Scientist: The target is a bacterial YdhG-like domain-containing protein: MEEENSPSQLIDARIEELNDWRGGTLALVRKLIKEADPDVVEEWKWRGVPVWSHAGIICTGETYKSVVKLTFAKGASLEDPASLFNSSLEGNTRRAIDIHEGEKIDEEALKGLIRAAMALNLSTRAGRSQKRSKSA

The starting minibinder is: SVMDEFRRLAEEFLEAMRKLSKSKKYLAEAQRAQQRVVNYVAENYDELKSEASELSARIFEGESRIDFLRKFARHVREILRKNQ

Backbone model:
């Protein structure tokens, strides 16, 4: 048995460690991500950033003193009909959602955005993989 | 000021990276210096939002411990260049 914690265990520990509104917010966001994409892969990037991936990174879940920040890797290429993106708006590729204490998350809109990010990843991977012939 | 302290921590990190470029025995020192920058930005997000966004780019770019440090250093240098 490896003595290292899995990414999911590390995310569990981070949520508990926060021990304030950010822990609850990160837990809710994580639940919504898993509901939107039951096959999502959880990752833990160097020293403490939860990352959710499906055919590439969908988003991250960083915690700061005043916000929980979700950064979407390809956010500039996603339609955002509910106008959830409110941060990193000047980026070429990334967009972010800063969630402040007491803000209600539009859960269906967030799940929609996550599904759109996954679909974009799959469409991009399919394009890269098109050269490969199907064997037998 | 918040930016002055960020600059001080950033410069400590970049010095640690310079030492690391000469010897891998400085890996832990560079990681600790990186963490101090990360923690300071996290505690002062309202003043350092653009810096936080720039530094977040590292998450999407590298997979090895040294590669993460190098990407972080690139973004730290970019922040410092913009704030001359």
């Amino acid at each position: 048995m490896e003595e290292e914690n899995s990414p999911s265990q590390l995310i569990d520990a981070r949520i508990e460690e926060l021990n304030d509104w950010r822990g609850g917010t990160l837990a809710l966001v994580r639940k919504l991500i898993k509901e939107a994409d039951p096959d999502v892969v959880e990752e833990w990037k160097w020293r403490g950033v939860p990352v959710w991936s499906h055919a590439g990174i969908i988003c991250t879940g960083e915690t700061y003193k005043s916000v929980v920040k979700l950064t979407f890797a390809k956010g500039a290429s996603l339609e955002d009909p509910a106008s959830l993106f409110n941060s990193s708006l000047e980026g070429n590729t990334r967009r972010a959602i800063d969630i402040h204490e007491g803000e209600k998350i539009d859960e269906e809109a967030l799940k929609g955005l996550i599904r759109a990010a996954m679909a974009l990843n799959l469409s991009t991977r399919a394009g890269r993989s098109q050269k490969r012939s199907k064997s037998a | 000021s918040v930016m002055d302290e960020f600059r001080r921590l950033a410069e400590e990190f970049l010095e640690a990276m310079r030492k690391l470029s000469k010897s891998k025995k400085y890996l832990a020192e560079a990681q600790r210096a990186q963490q101090r920058v990360v923690n300071y930005v996290a505690e002062n997000y309202d003043e350092l939002k653009s810096e936080a966004s720039e530094l977040s780019a590292r998450i999407f770019e590298g997979e090895s411990r040294i590669d993460f440090l190098r990407k972080f250093a690139r973004h730290v240098r970019e922040i410092l260049r913009k704030n001359q």

Colleague: All structures and binding outcomes here are computed predictions, not measurements.

Scientist: The first trial is Ser56Met/Ser64Arg. Binder Ser56 hydrogen-bonds to target Glu62, and Ser64, in a binder loop, grazes target Trp46. What happens?

Colleague: Predicted affinity is far lower, and no reliable binding pose emerges. Methionine cannot replace serine's hydroxyl, which may matter, though either swap could be responsible.

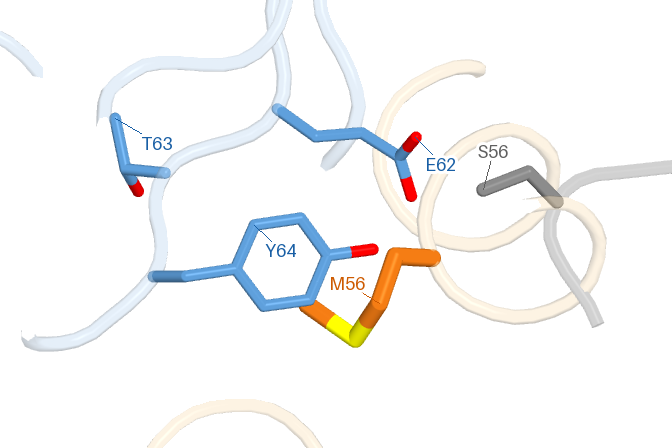
Ser56Met on the earlier pose, with the old side chain gray, the new one orange, and target Glu62, Thr63 and Tyr64 blue. These views use one predicted model apiece and draw its polar contacts as dashes; some don't hold up in repeat predictions, and the text doesn't count them.

Scientist: What about Ala42Arg? This alanine, in the binder's second helix, rests on target Tyr64 and shares a backbone hydrogen bond with target Lys65.

Colleague: Predicted affinity is higher, so this becomes the parent sequence. Arginine keeps both contacts, despite the like charge of target Arg14 nearby. Binder Phe72 gains packing on target Trp46, while binder Phe60 leaves target Thr71. The contacts offer no clear explanation for the gain.

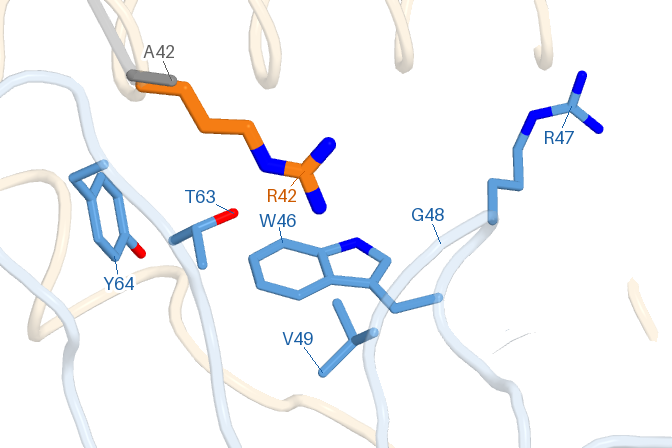
Ala42Arg with target Trp46, Arg47 and Tyr64.

Scientist: Next is Arg42Asp/Glu43Asp/Tyr45Trp/Arg58Glu. Besides Arg42's contacts, binder Tyr45 packs against target Tyr64, Val67 and Asp98 and hydrogen-bonds to Lys69 and Asp98. Binder Glu43 and Arg58 lie near target Lys65 and Arg94, respectively.

Colleague: The predicted effect is strongly negative, with no dependable pose. Tryptophan lacks tyrosine's hydroxyl, so lost hydrogen bonds are one possible cause.

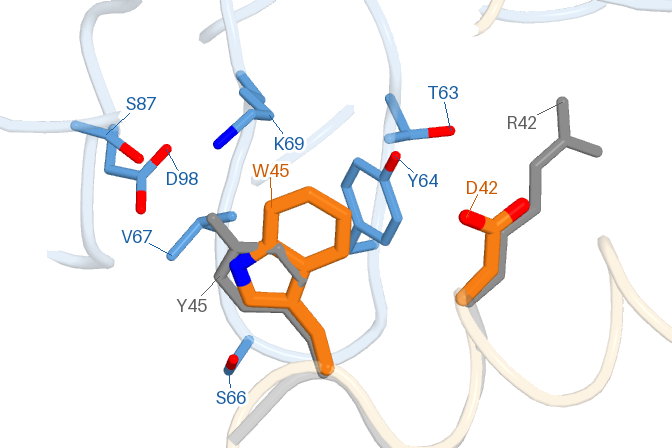
Tyr45Trp and Arg42Asp on the earlier pose, near target Tyr64, Lys69 and Asp98.

Scientist: And Val38Met, where the binder's second helix leans on target Trp46?

Colleague: It is predicted to be tolerated, with essentially no change, and is not kept. Methionine only brushes target Tyr64, and binder Phe72 loses its Trp46 packing. Either hydrophobic side chain seems to fit.

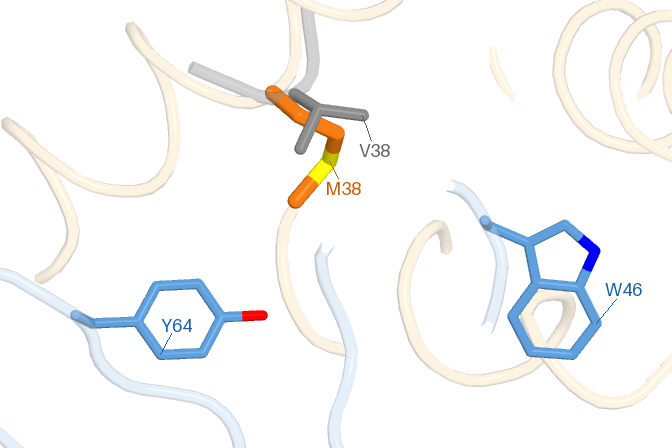
Val38Met with target Trp46 and Tyr64.

Scientist: How does Glu54Trp/Phe72Ile fare? Binder Glu54 skims target Arg94, and Phe72, in the binder's third helix, lies against target Trp46.

Colleague: It is expected to hurt badly, leaving no credible pose. Val38Met loses the Phe72 contact harmlessly, so that loss alone is an unlikely explanation.

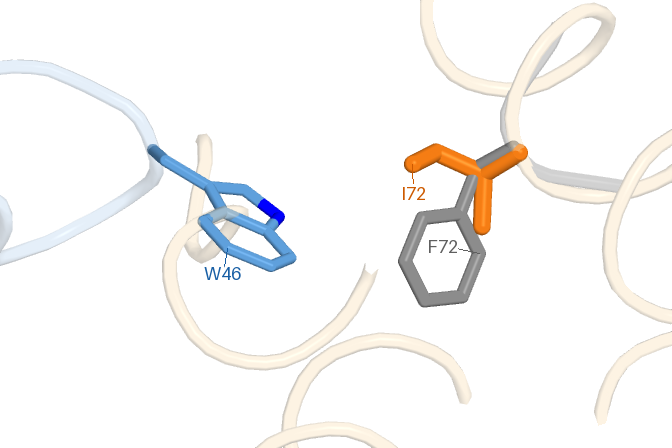
Phe72Ile on the earlier pose, beside target Trp46.

Scientist: Take Arg42Tyr/Asp46Leu. Binder Arg42 meets target Tyr64 and Lys65, while binder Asp46 hydrogen-bonds to Ser66 in a target loop.

Colleague: Predicted affinity is much lower. The binder moves to another surface, its Tyr42 against target residues including Pro81 and Leu113, its Leu46 against target Ala119 and Ser123. Losing the Ser66 bond while adding hydrophobic surface may encourage the move.

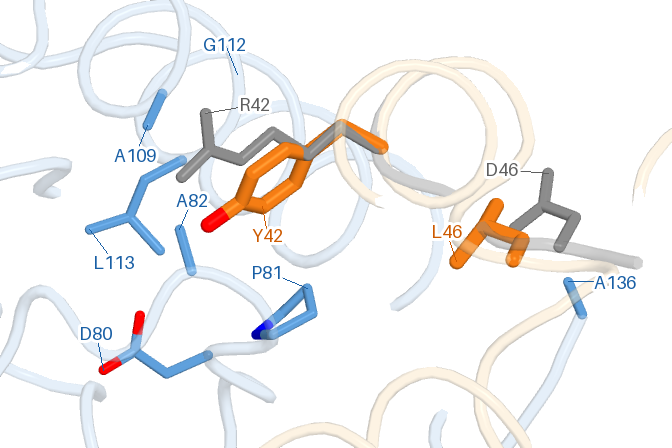
Arg42Tyr/Asp46Leu, with the old binder overlaid on the new pose, near target Pro81, Ala82 and Leu113.

Scientist: What of Arg42Leu/Ala52Leu? Both original binder residues sit against target Tyr64.

Colleague: The pair is predicted to be very damaging, and no convincing complex forms. Branched leucines may crowd that tyrosine, though neither is tested alone.

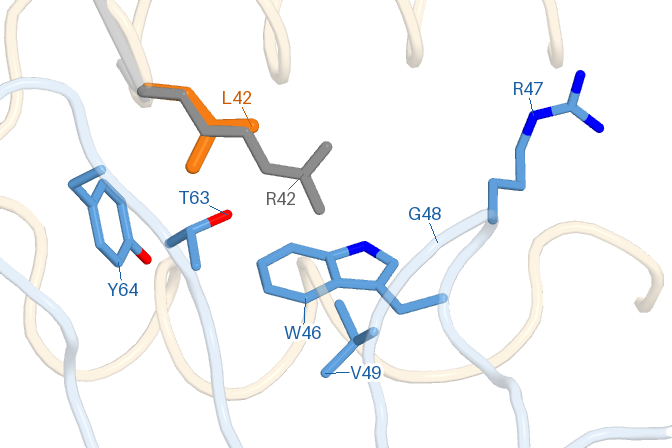
Arg42Leu on the earlier pose, near target Trp46, Arg47 and Tyr64.

Scientist: Then Glu43Ile, at a binder glutamate that only brushes target Lys65?

Colleague: Predicted affinity falls sharply, with no reliable pose. So light a contact hardly explains it. Glutamate might supply longer-range attraction, or support the helix better than isoleucine.

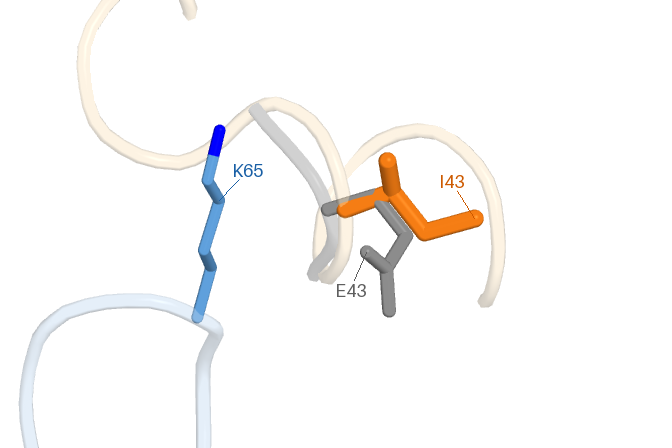
Glu43Ile beside target Lys65.

Scientist: And Glu43Ala/Ala57Arg? These binder positions lightly touch target Lys65 and Arg94, respectively.

Colleague: The predicted effect is again strongly negative, with the pose unresolved. Arginine could repel target Arg94, but losing the binder's glutamate may be enough.

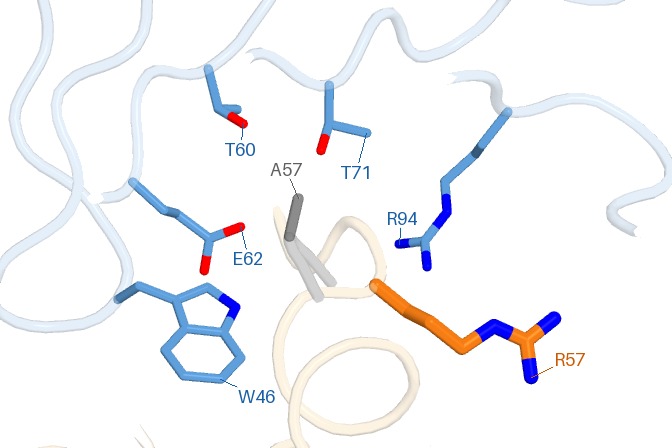
Ala57Arg with target Glu62, Thr71 and Arg94.

Scientist: Next comes Gln35Asp/Ser56Gln. Binder Gln35 packs against and hydrogen-bonds to target Arg47, and binder Ser56 bonds to target Glu62.

Colleague: Predicted affinity is lower. Yet binder Asp35 forms a salt bridge with target Arg47, binder Gln56 keeps the Glu62 bond and reaches target Trp46, and binder Lys49 pairs with target Asp98. These contacts don't explain the decline, although polar pairs do not always repay the cost of shedding water.

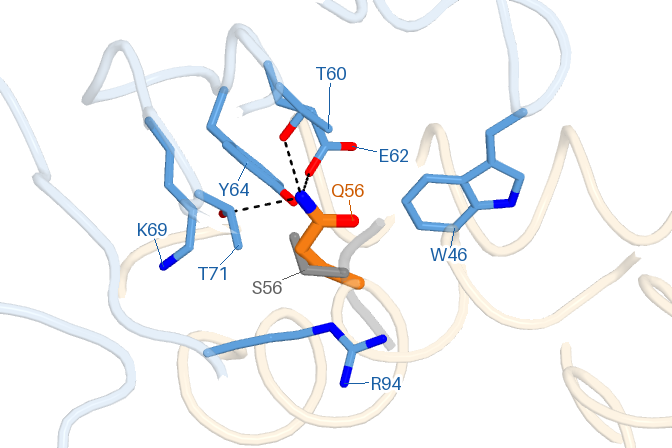
Ser56Gln with target Trp46 and Glu62.

Scientist: What about Tyr45Met/Ser56Tyr? Binder Tyr45 bonds to target Lys69 and Asp98, and binder Ser56 to target Glu62.

Colleague: It is expected to hurt greatly, and no trustworthy pose appears. Methionine gives up both ring and hydroxyl, while tyrosine may be too large for serine's place against the target's strands.

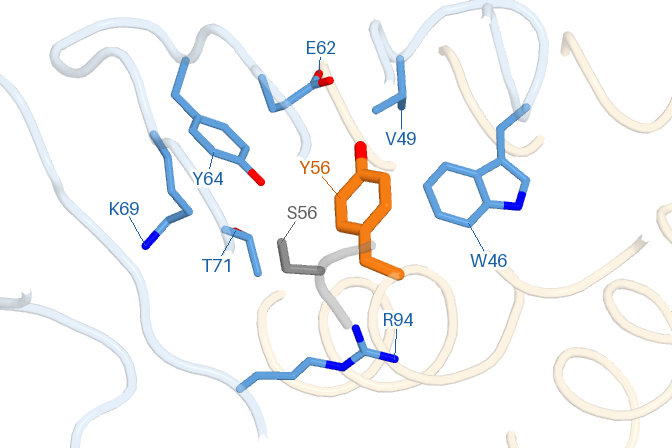
Ser56Tyr with target Glu62, Tyr64 and Lys69.

Scientist: How about Ile59Ser? This isoleucine in the binder's second helix presses on Trp46 in a target loop.

Colleague: The predicted effect is negative. Serine makes no lasting target contact, though binder Ala57 now meets target Trp46 as binder Phe72 leaves it. A small polar side chain probably cannot cover the tryptophan ring.

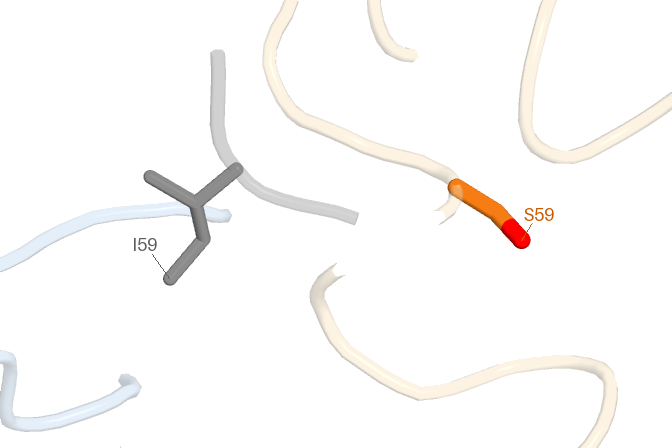
Ile59Ser, with the old binder overlaid on the new pose and no target residue close enough to draw.

Scientist: And Ile59Asp, at that same contact with target Trp46?

Colleague: Predicted affinity is far lower than for the parent sequence. Aspartate finds no stable partner, the pose shifts, and binder Ser53 and Ser56 lose their bonds to target Ser88 and Glu62. Both trials suggest this position needs a hydrophobic side chain, with a negative charge especially costly.

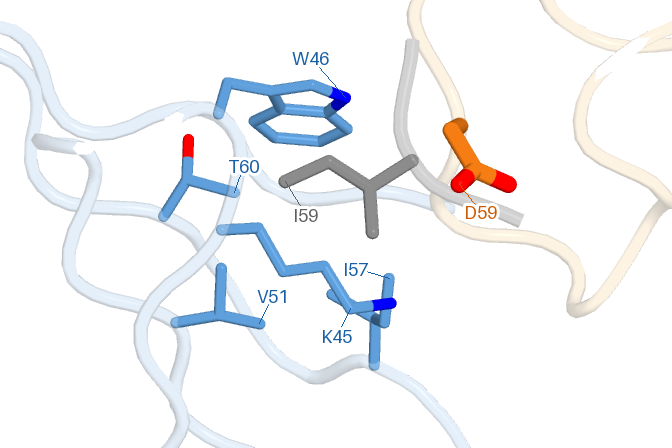
Ile59Asp with target Lys45, Trp46 and Ile57.

Scientist: Consider Gln35Tyr/Tyr45Gln/Ala52Ile/Ala57Ile. In order, the old residues bond to target Arg47, bridge target Lys69 and Asp98, rest on target Tyr64 and graze target Arg94.

Colleague: The set is predicted to be severely damaging, with no settled pose. Removing the binder's Tyr45 ring or enlarging its alanines could each spoil a close fit.

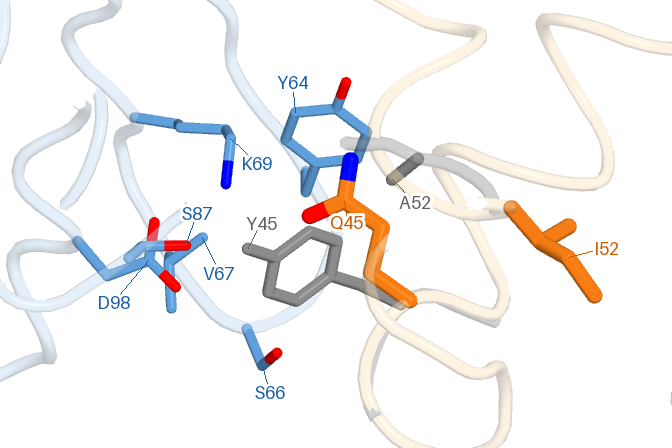
Tyr45Gln and Ala52Ile on the earlier pose, near target Tyr64, Lys69 and Asp98.

Scientist: What happens with Val38Met/Ser53Asp/Phe60Ser/Phe68Tyr? Binder Val38 and Phe68 lie against target Trp46, binder Ser53 bonds to target Ser88, and Phe60 has no persistent target contact in the parent sequence.

Colleague: The combination is predicted to be advantageous and becomes the parent sequence. Binder Asp53 forms a salt bridge with target Lys69 and a backbone hydrogen bond to target Arg94. Binder Met38 packs against target Tyr64, binder Tyr68 stays on target Trp46, and binder Ser60 skims target Ile57. The new charge pair plausibly contributes, but no trial isolates it.

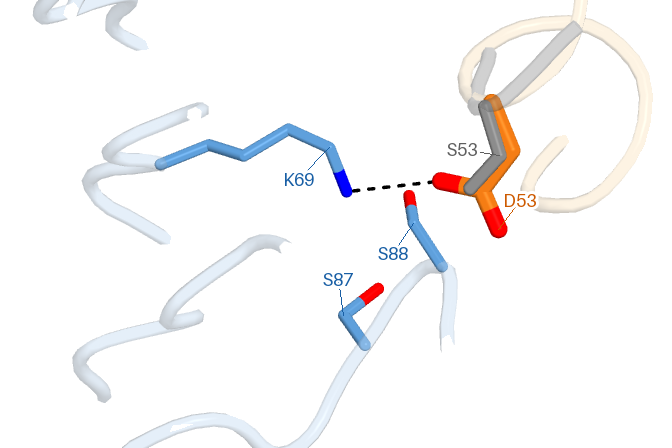
Ser53Asp with target Lys69, Ser87 and Ser88.

Scientist: Next is Arg42His/Tyr45Lys/Asp46Thr/Arg65Trp. Binder Arg42, Tyr45 and Asp46 hold the target's Tyr64 to Val67 stretch, and binder Arg65 lies on target Trp46.

Colleague: Predicted affinity is much lower, without a credible pose. Among several possible causes, lysine puts a positive charge where tyrosine bonds to target Lys69.

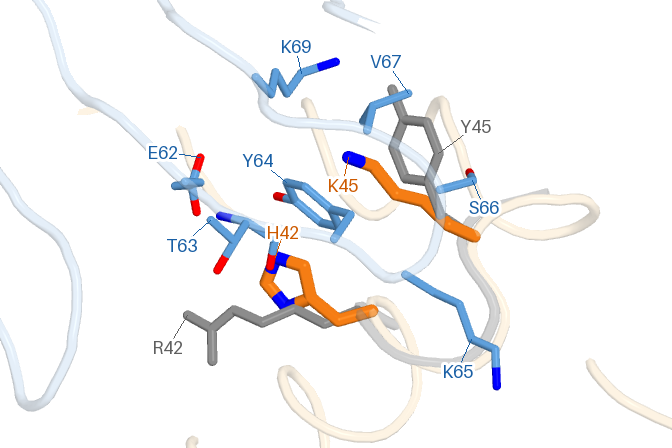
Arg42His and Tyr45Lys on the earlier pose, near target Tyr64, Lys65 and Lys69.

Scientist: And Arg65Glu alone, where the binder's third helix meets target Trp46?

Colleague: The predicted effect is neutral, so the parent sequence stays. Glutamate also rests against the tryptophan, suggesting that the side chain's carbon stem matters more than its charge.

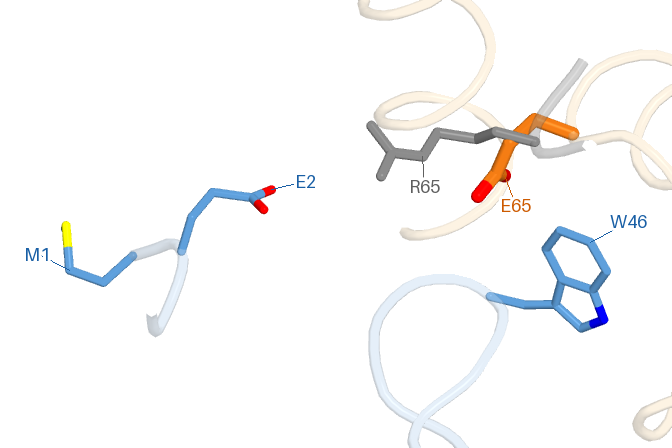
Arg65Glu with target Met1, Glu2 and Trp46.

Scientist: What about Arg58Ala/Ser60Phe? Binder Arg58 presses against the similarly charged target Arg94, and binder Ser60 just reaches target Ile57.

Colleague: It is expected to help, and both swaps enter the parent sequence. The binder's restored Phe60 nestles among target Ile57, Thr60, Thr71, Ala73 and Arg94, its Ala58 grazes target Trp46, and its Asp53 adds a bond to target Ser88. Aromatic packing and reduced repulsion may both contribute.

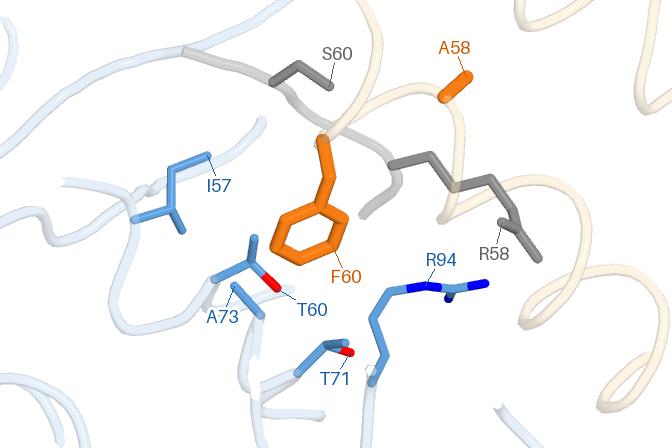
Arg58Ala/Ser60Phe with target Ile57, Thr60, Thr71, Ala73 and Arg94.

Scientist: How does Glu43Asp/Ala58Thr/Ile59Met/Phe60Ala fare? Binder Glu43 and Ala58 brush target Lys65 and Trp46, respectively. Binder Ile59 packs against target Trp46 and Val49, with a backbone bond to the former, and binder Phe60 fills the patch you just described.

Colleague: The predicted effect is strongly negative. Binder Met59 touches target Trp46, Arg47, Val49 and Glu62, but binder Asp43, Thr58 and Ala60 make only glancing contacts. Losing the phenyl ring may hurt, yet an earlier gain includes Phe60Ser, so the other swaps, notably Glu43Asp, are also suspect.

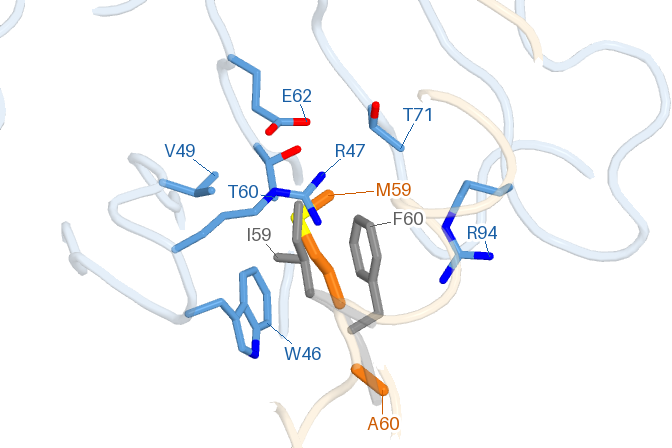
Ile59Met and Phe60Ala with target Trp46, Val49, Glu62 and Thr71.

Scientist: Which design is best overall?

Colleague: The one carrying Val38Met/Ala42Arg/Ser53Asp/Arg58Ala/Phe68Tyr, with a confidently modelled interface and far higher predicted affinity than the start: SVMDEFRRLAEEFLEAMRKLSKSKKYLAEAQRAQQRVMNYVRENYDELKSEADELSAAIFEGESRIDYLRKFARHVREILRKNQ

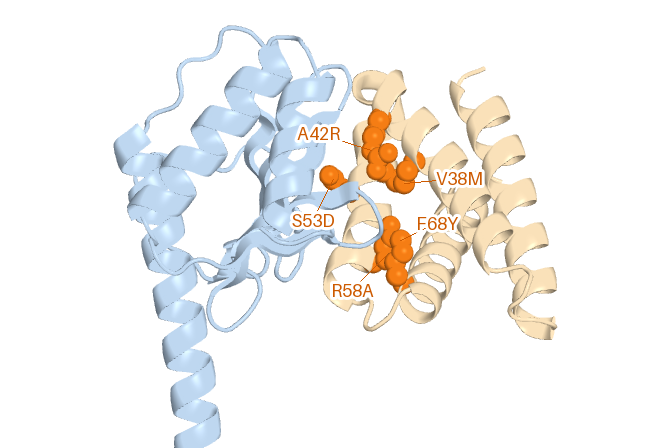
The final complex, with the target pale blue, the binder pale orange and side chains that differ from the start as orange spheres.

Scientist: So what does this target want from a binder?

Colleague: The predictions favor a helix lying closely against the target's strands. Binder Tyr45 offers a ring to target Tyr64 and Val67 and a hydroxyl to target Lys69 and Asp98. Arginine is preferred to alanine at binder position 42, and aspartates at binder positions 46 and 53 suit target Ser66 and Lys69. Hydrophobic Ile59 and an aromatic residue at 68 on the binder cover target Trp46, while binder Phe60 fills the patch around target Ile57 and Thr71.

They argue against serine or aspartate at binder position 59 and against replacing binder Glu43. Less certainly, since the evidence comes from combined swaps, they disfavor replacing binder Tyr45, enlarging binder Ala52, Ser56 or Ala57, and placing positive charge beside target Arg94.